# An antibody Fv against a DUF6566 domain

The target was a DUF6566 domain-containing protein from Burkholderiaceae, modelled with this sequence: MKTIRYRGYDIQPDCPYFDDIRRWGVRCLIRRSGHDGPQPEPATSQEFFGTEQEAIAAGIECARAMIDGHLDRGTGALVNLERF

The starting antibody Fv was: VH: QVQLVQSGAEVKKPGSSVKVSCKASGGLLDMLRIGWVRQAPGQGLEWVGSVLLKLGTTNYARKFQGRVTITADKSSNIAYMELTSLRFEDTAVYYCARIFSVRYRSRPGVASEFMNVWGQGTTVTVSS VL: QSALTQPPSASGSPGQSVTISCTGTYNDPNLMDYVSWYQQHAGKVPKLMIFEVRERPSGVPDRFSGSKSGNTASLTVSGLQAEDEADYYCSSYDNSLGVNVFGGGTKLTVL

Predicted starting complex, target first:
């Protein structure tokens, strides 16, 4: 799955694979679209899946929830990404 | 490969407390969930509880609720288990283990957990 | 007293197959969906042998196999060898309580 744009952010899947148990961890990297900013902010879940596709889907859901919470609530944390 | 190294053996009096540490190193340390399992002499394995290091979220077996506190230092990848009001029956080897928590999108609300990497164990002896 | 019941012992001769059972007594309708098995030699730490009923981690020989029928999971050790003498524990995750549970353990003796 390639980078996805969502509400002004880029979501890049980055799911690690655990060879000994053949399971995928959940991780996406979030960046502001079109910015040379600081390090990306990770969206993670501590859940594992049997397929990369499942882990990617879970990661995208997690990243979208982080972006929605940031933009819609006005709280929060504004993340490190806003420094630029 | 992740490795788990626990703190050393402890000898404690009844009514006191013990705090055991479990440091994770090597391999991929993202997404750590650490569980605690104990084994009294000649007995089976018994679940104590777990912590998700990133969020500090815990769960405890009902038997230990109120006496156990599991905490984490996510910056150093160390989990801690503290057991209070120690009794003679708490004499055991206490293991930490890395937990994999697997989910299934076709079966929402169903999970599997298993422990593929174990610490060396910490012997806690409660005696007068 | 555990939600997972195992026989306390099992035995077999070298080269034979031995099956160890694990039966759920449960409040969670999915308790037996995904059972794991651990081997523990005397004085050693437990080792994961089977997860998700039948999956082997890398490095576990294929003579260890897992299965499930109804509310009972089974670990089968074929081609029994002396080093298989150990305690074996089944385990599962109780979704309703959010905790793991272990069976009482089975001591496997190689005759």
């Amino acid at each position: 799955m390639k980078t996805i744009r969502y509400r002004g952010y880029d979501i890049q899947p980055d799911c690690p694979y655990f060879d000994d148990i053949r399971r995928w961890g959940v991780r996406c990297l979030i960046r502001r679209s079109g910015h040379d900013g600081p390090q990306p902010e990770p969206a993670t879940s501590q859940e594992f899946f049997g397929t990369e596709q499942e882990a990617i889907a879970a990661g995208i859901e997690c990243a979208r929830a982080m972006i929605d919470g940031h933009l819609d609530r006005g709280t929060g944390a504004l993340v490190n990404l806003e420094r630029f | 490969q992740v490795q788990l190294v626990q703190s050393g053996a402890e000898v404690k009096k009844p009514g006191s407390s013990v705090k055991v540490s479990c440091k994770a190193s090597g391999g991929l340390l993202d997404m750590l969930r650490i569980g605690w399992v104990r084994q009294a002499p000649g007995q089976g394995l018994e679940w104590v509880g777990s912590v998700l290091l990133k969020l500090g979220t815990t769960n405890y077996a009902r038997k230990f609720q109120g006496r156990v506190t599991i905490t984490a230092d996510k910056s150093s990848n160390i989990a801690y288990m503290e057991l209070t009001s120690l009794r003679f029956e708490d004499t055991a080897v206490y293991y930490c283990a890395r937990i994999f928590s697997v989910r299934y999108r076709s079966r929402p609300g169903v999970a599997s957990e298993f422990m593929n990497v174990w610490g060396q164990g910490t012997t806690v002896t409660v005696s007068s | 007293q555990s939600a997972l019941t195992q026989p306390p012992s099992a035995s077999g001769s070298p080269g034979q197959s031995v099956t160890i059972s694990c039966t759920g007594t449960y409040n969670d309708p999915n308790l037996m969906d995904y059972v794991s098995w651990y081997q523990q030699h005397a004085g050693k730490v437990p080792k994961l042998m089977i997860f998700e009923v039948r999956e082997r981690p890398s490095g576990v020989p294929d003579r260890f196999s897992g299965s499930k029928s109804g509310n009972t999971a089974s670990l089968t050790v074929s081609g029994l060898q002396a080093e298989d003498e150990a305690d074996y524990y089944c385990s599962s995750y109780d979704n309703s309580l959010g905790v793991n549970v272990f069976g009482g353990g089975t001591k496997l003796t190689v005759l």

The site centered on two mostly loop stretches of the target, P16 to R27 and T44 to F49, with helical E54 nearby. Numbering is sequential along each chain; binder residues are marked VH or VL, and unmarked residues belong to the target. All structures were computed, and every binding outcome is a prediction from those models rather than a measurement.

## CDR-H3 at E47 and F49

VH R103K changed a residue that lay against E47 and F49, formed a salt bridge with E47 and paired its backbone with that of F48. The mutation was predicted to strengthen binding greatly and was carried forward. Lysine kept all these contacts, and VH D30 gained a backbone hydrogen bond to Q46. The slimmer cation may have let neighboring loops settle better, though the contacts hardly explain so large a gain.

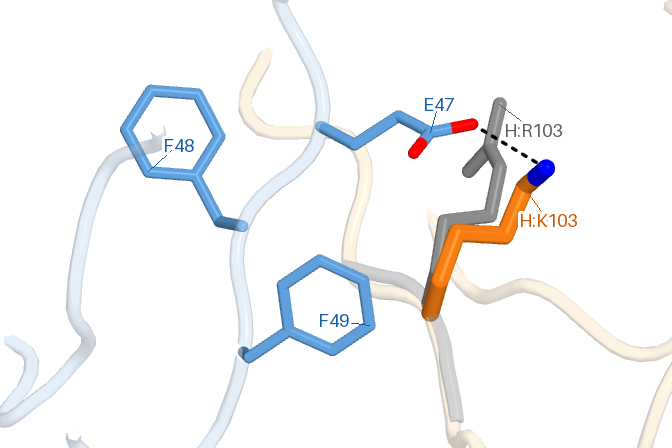
VH R103K beside E47, F48 and F49, with the old side chain gray, the new one orange and target residues blue. Throughout, dashed lines are the polar contacts of just the one model drawn; the text follows the consensus of the predictions, so the two can differ.

## The hydrophobic patch and its polar rim

VH M31N replaced a CDR-H1 methionine that rested on P16, F18 and G25. Compared with the best design so far, it was predicted to destabilize the complex severely. No reliable pose emerged; a short amide was probably a poor substitute for a flexible nonpolar chain on this surface.

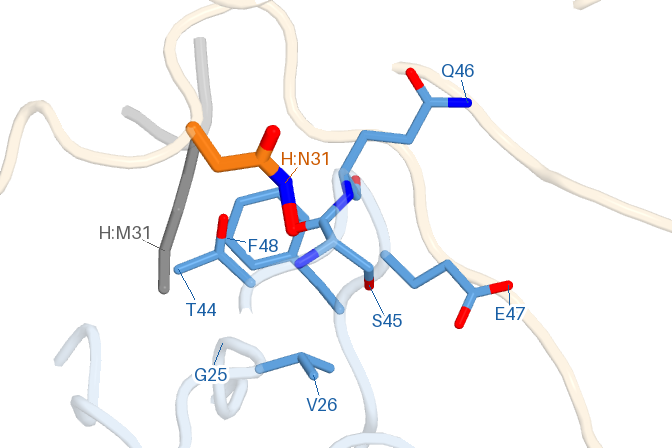
VH M31N with G25, V26 and the stretch from T44 to F48.

In CDR-L2, VL E55L removed the salt-bridge partner of R22. Affinity was expected to fall sharply. Leucine only grazed R22 and R23, and the VH D30 bond to Q46 disappeared. These arginines likely needed a countercharge that leucine could not offer.

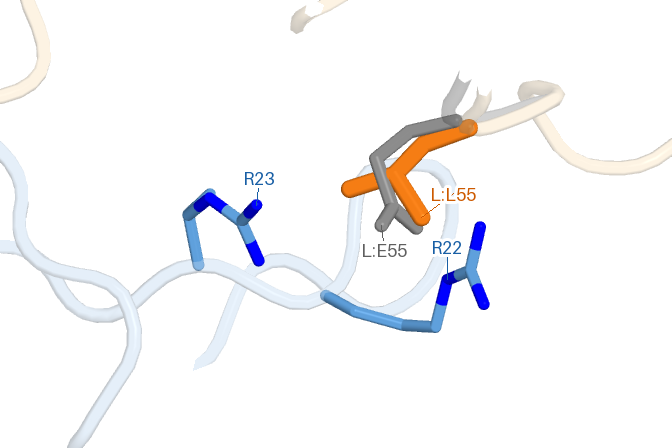
VL E55L near R22 and R23.

VH M31N, at the contact with P16, F18 and G25, was next combined with VH V102I, where valine touched R23 and F48. The pair was predicted to weaken binding. In a shifted pose, asparagine merely brushed T44 and S45, isoleucine kept only F48, and VH S101 lost its backbone bond to F48. Losing the methionine's packing was again a plausible cause.

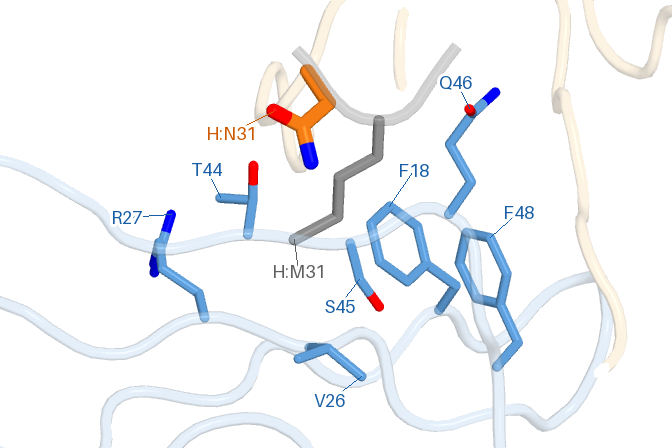
VH M31N among F18, V26, R27, T44, S45, Q46 and F48.

VH L52Y and VH F114S together altered the residues covering Q46 and I21, respectively. A large destabilization of the complex was predicted. The Fv adopted a different pose in which neither new residue held a lasting contact. Tyrosine may have been too bulky, serine too small and polar, or both.

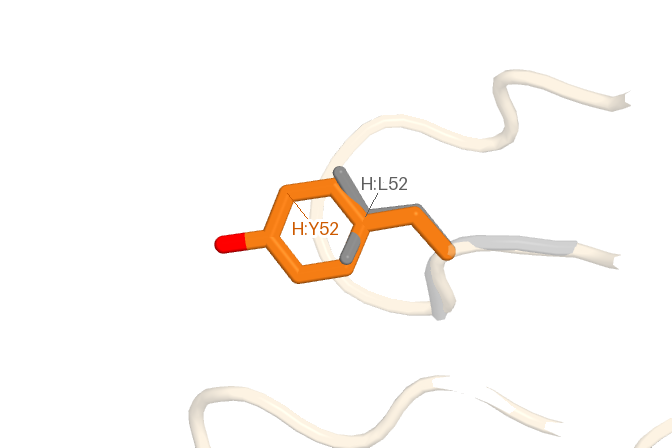
VH L52Y, with the earlier binder superposed on the variant's pose and no target residue near enough to draw.

VH L32F enlarged a residue that grazed Q46, while VH F114L removed the ring lying on I21. This variant was expected to reduce affinity. The new phenylalanine skimmed F48 and the new leucine still met I21, but VH K103 lost its salt bridge to E47, which may account for the cost.

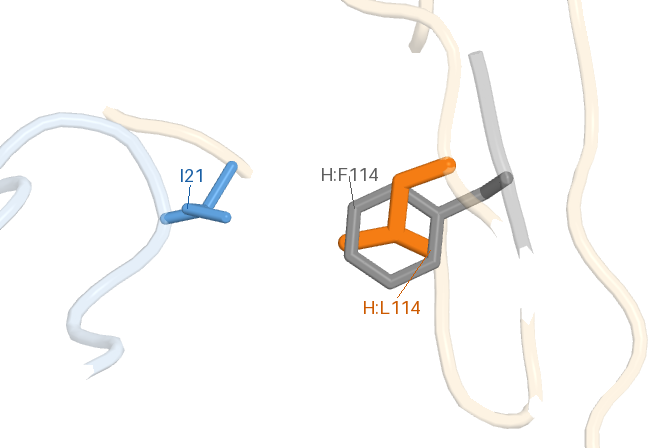
VH F114L next to I21.

VH L28D put a charge where leucine had covered P16 and F18, and VH R98K changed a residue at the fringe of F18 and F48. Weaker binding was predicted. Aspartate kept F18 and formed a salt bridge with R27, while lysine only brushed F18. The new ion pair apparently did not repay the loss of P16 packing and of the VH D30 bond to Q46.

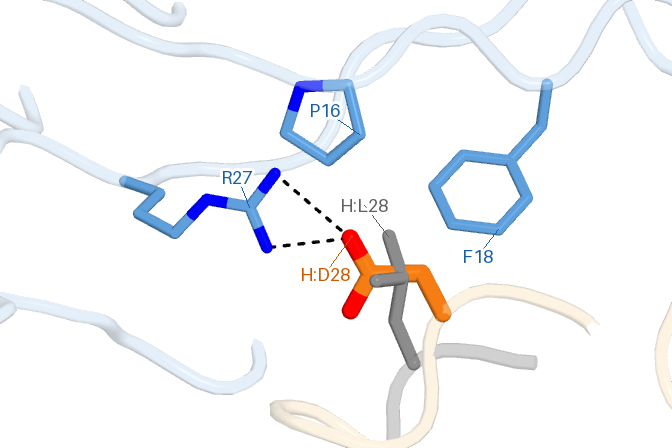
VH L28D with P16, F18 and R27.

VH V102E, at the contact with R23 and F48, came with VL F51Y, at a framework position resting on I21. Together they were predicted to destabilize the complex. Glutamate touched F48 without pairing with R23, and tyrosine added a hydrogen bond to the I21 backbone. Losses elsewhere perhaps outweighed that bond: VH L28 left F18, and VH D30 and VH L52 lost their hold on Q46.

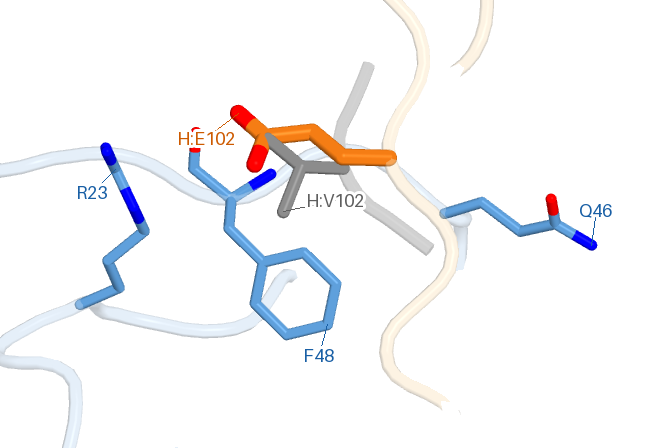
VH V102E near R23, Q46 and F48, with the earlier binder superposed on the variant's pose.

VH L32F, at the edge of Q46, returned with VH F114V, at the I21 contact. The expected result was reduced affinity. VH F32 now lay against F18 and F48, and VH R98 gained a salt bridge to D20, but valine scarcely reached I21 and the VH D30 bond to Q46 was lost. Extra aromatic packing seemingly could not compensate.

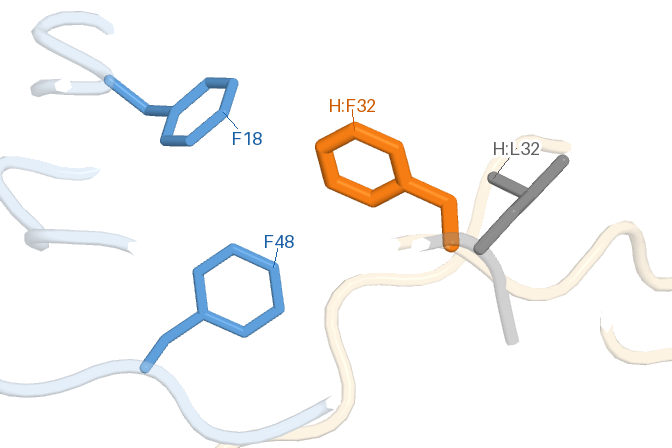
VH L32F with F18 and F48.

VH M31L changed the residue on P16, F18 and G25, and VL G98K changed a CDR-L3 position with no persistent target contact. Predicted binding was essentially unchanged, and neither mutation was kept. Leucine preserved the methionine's contacts and added T44, while lysine found no partner. Set beside the asparagine variants, this suggested that VH position 31 needed nonpolar bulk more than methionine itself.

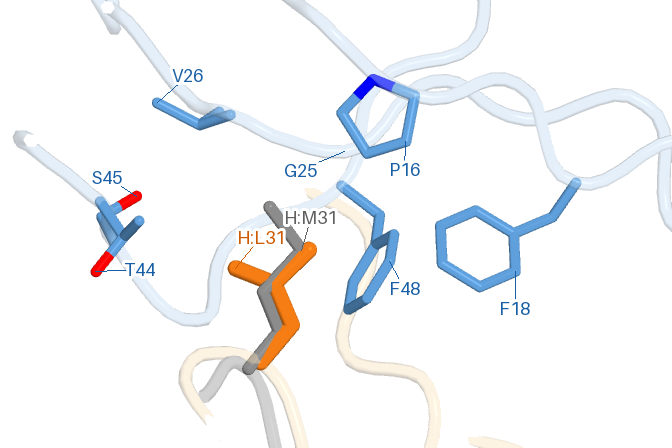
VH M31L among target residues including P16, F18, G25 and T44.

## Around Q46, F48 and the helix

In CDR-H2, VH L52I changed the leucine lying against Q46. It was predicted to stabilize the complex and joined VH R103K in the best design so far. Isoleucine touched the same residue, so the contacts did not explain the gain; branching closer to the backbone may have improved the fit.

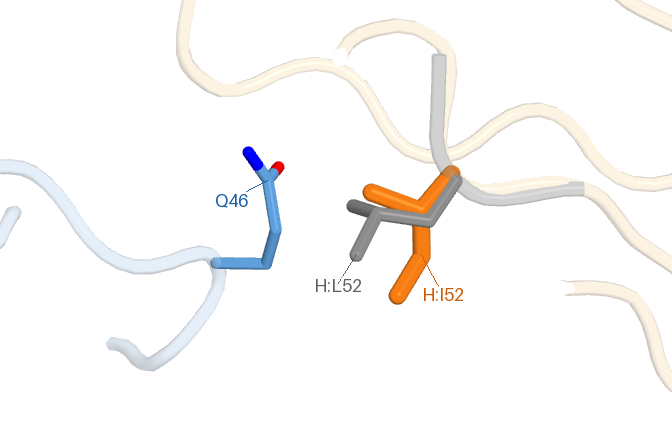
VH L52I beside Q46.

VH Y104D replaced a tyrosine in only light contact with F49 and E54. Binding was predicted to weaken greatly. Aspartate held no contact, and VH R105 lost its bonds to E54 and E61, while VH D30 traded Q46 for R27. The ring may have supported CDR-H3, or the added negative charge may have been repelled by the nearby glutamates.

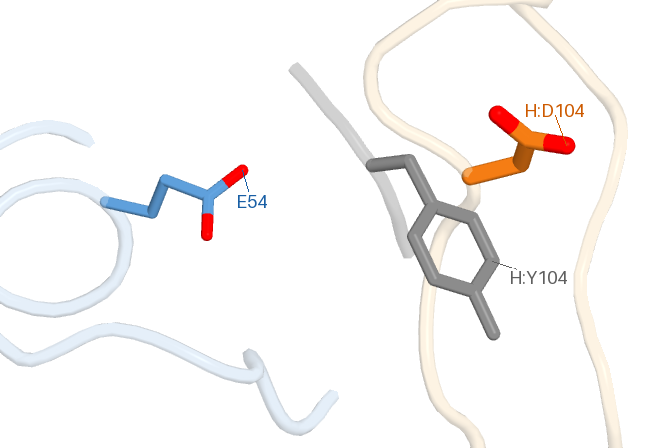
VH Y104D near E54.

VH V102I, at the contact with R23 and F48, was paired with VH S106P, where serine brushed E54. The combination was expected to reduce affinity. Isoleucine again kept only F48, proline made no stable contact, and VH contacts with F18, R27 and T44 were lost elsewhere. Added bulk or stiffness in CDR-H3 possibly disturbed the other loops.

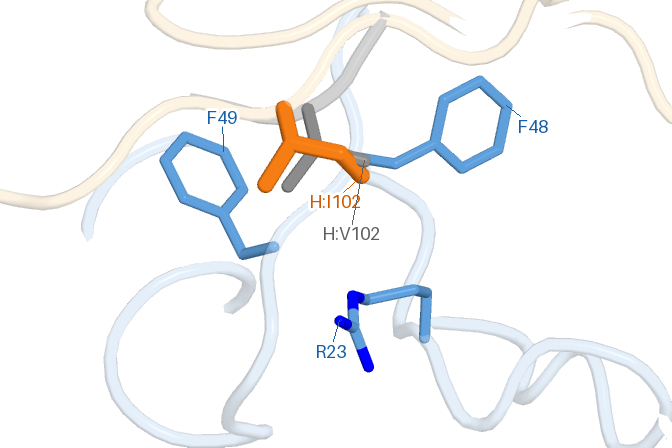
VH V102I with R23, F48 and F49.

VH F100K replaced the ring nestled among F18, I21 and F48, and VL E52F replaced the salt-bridge partner of R23. This variant was predicted to destabilize the complex heavily, and it could not be placed reliably on the target. A charge in a hydrophobic cluster and a lost ion pair were both likely liabilities, but their effects could not be separated.

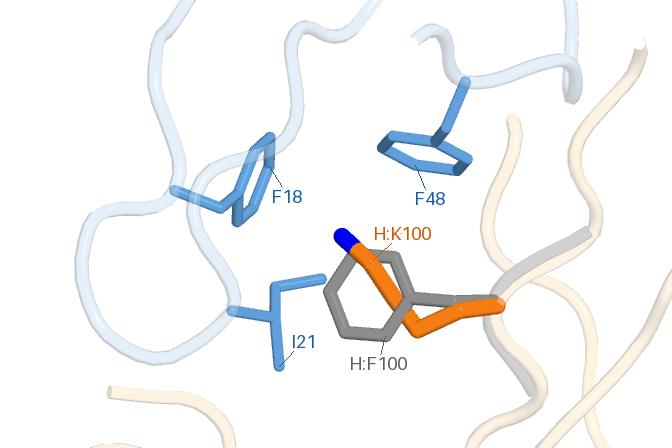
VH F100K with F18, I21 and F48, the variant superposed on the earlier design's pose.

VH R33Q neutralized an arginine that just reached Q46. Predicted binding weakened. Glutamine was equally marginal there, yet VH L28 left F18, VH K54 lost its hydrogen bond to T44 and VH V102 left R23. The arginine's contribution may therefore have been indirect.

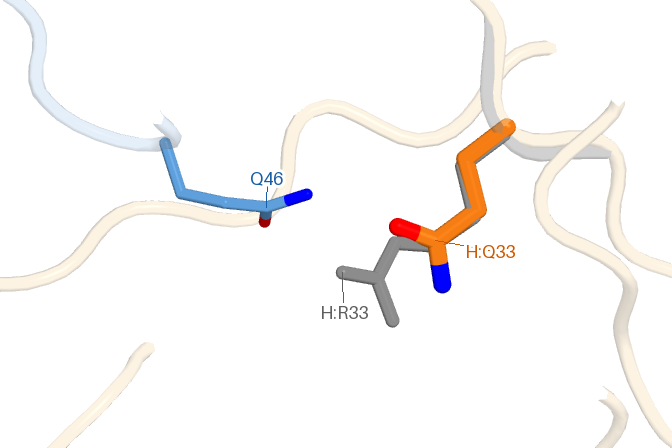
VH R33Q near Q46, with the earlier binder superposed on the variant's pose.

VH L32G removed a side chain that only skimmed Q46. A steep reduction in affinity was expected. Glycine had no lasting contact, and neighboring VH M31 moved from P16 and R27 toward S45 and Q46. Leucine probably helped hold CDR-H1 in shape, a role that flexible glycine could not fill.

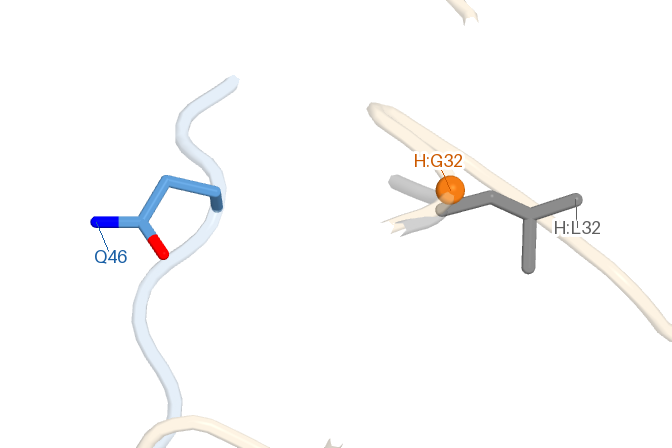
VH L32G beside Q46.

VH S101H changed a residue whose backbone paired with F48. With it came VH R105P, at an arginine that touched F49, E54 and A57, with a backbone hydrogen bond to E54 and a salt bridge to E61. The pair was expected to enhance affinity, and both mutations were carried forward. Histidine kept the backbone pairing, and proline retained only the packing against F49 and E54. VH V102 left R23, but VH D30 gained contact with T44, and VH R33 packed against Q46 and bonded to its backbone. Proline may have stiffened the loop in a useful shape, although neither mutation was tested alone.

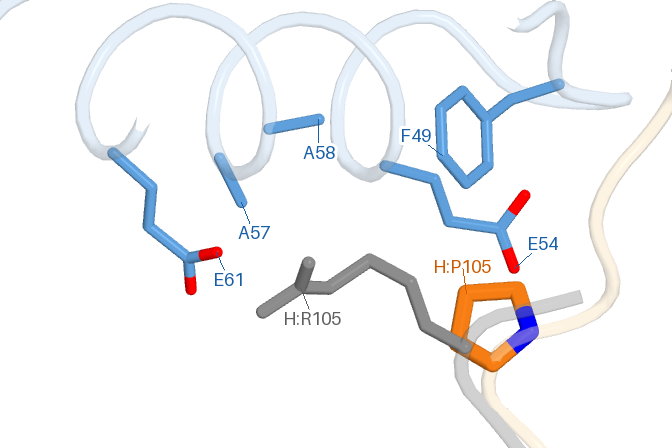
VH R105P with F49, E54, A57, A58 and E61.

## CDR-L2 at R22

VL E55D shortened the acidic side chain paired with R22. It was predicted to weaken binding substantially. The pose shifted, leaving aspartate in faint contact with T44 and pulling VH M31 off F18 and R27. Together with VL E55L, this suggested that the position needed both the charge and the reach of glutamate.

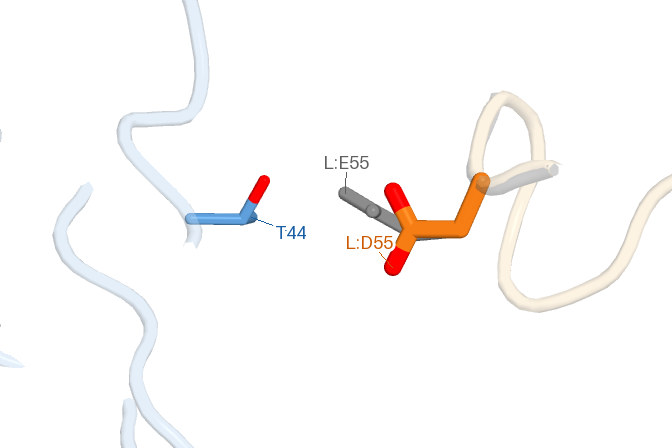
VL E55D near T44, with the earlier binder superposed on the variant's pose.

## The whole interface

The best design overall carried VH L52I, VH S101H, VH R103K and VH R105P, which together were predicted to strengthen binding greatly over the start.

Its sequence was: VH: QVQLVQSGAEVKKPGSSVKVSCKASGGLLDMLRIGWVRQAPGQGLEWVGSVILKLGTTNYARKFQGRVTITADKSSNIAYMELTSLRFEDTAVYYCARIFHVKYPSRPGVASEFMNVWGQGTTVTVSS VL: QSALTQPPSASGSPGQSVTISCTGTYNDPNLMDYVSWYQQHAGKVPKLMIFEVRERPSGVPDRFSGSKSGNTASLTVSGLQAEDEADYYCSSYDNSLGVNVFGGGTKLTVL

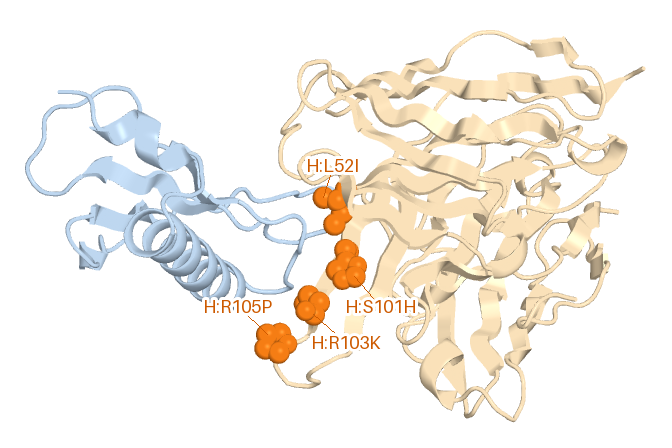
The final complex, with the target pale blue, the binder pale orange and side chains that differ from the start as orange spheres.

The predictions favored nonpolar cover for P16, F18, I21 and F48: leucine at VH 28, methionine or leucine at VH 31, valine at VH 102, and phenylalanine at VH 100 and VH 114. Much of that evidence came from paired mutations. Around this patch they favored glutamates at VL 55 and VL 52 facing R22 and R23, isoleucine at VH 52 against Q46, and lysine at VH 103 facing E47. The preferred CDR-H3 paired its backbone with F48 and carried VH H101 and VH P105 together.

The models argued against putting polar or charged side chains on the hydrophobic patch, and against shortening or neutralizing VL E55. They also favored keeping VH L32, VH R33 and VH Y104, whose replacement was predicted to be costly even when they scarcely touched the target.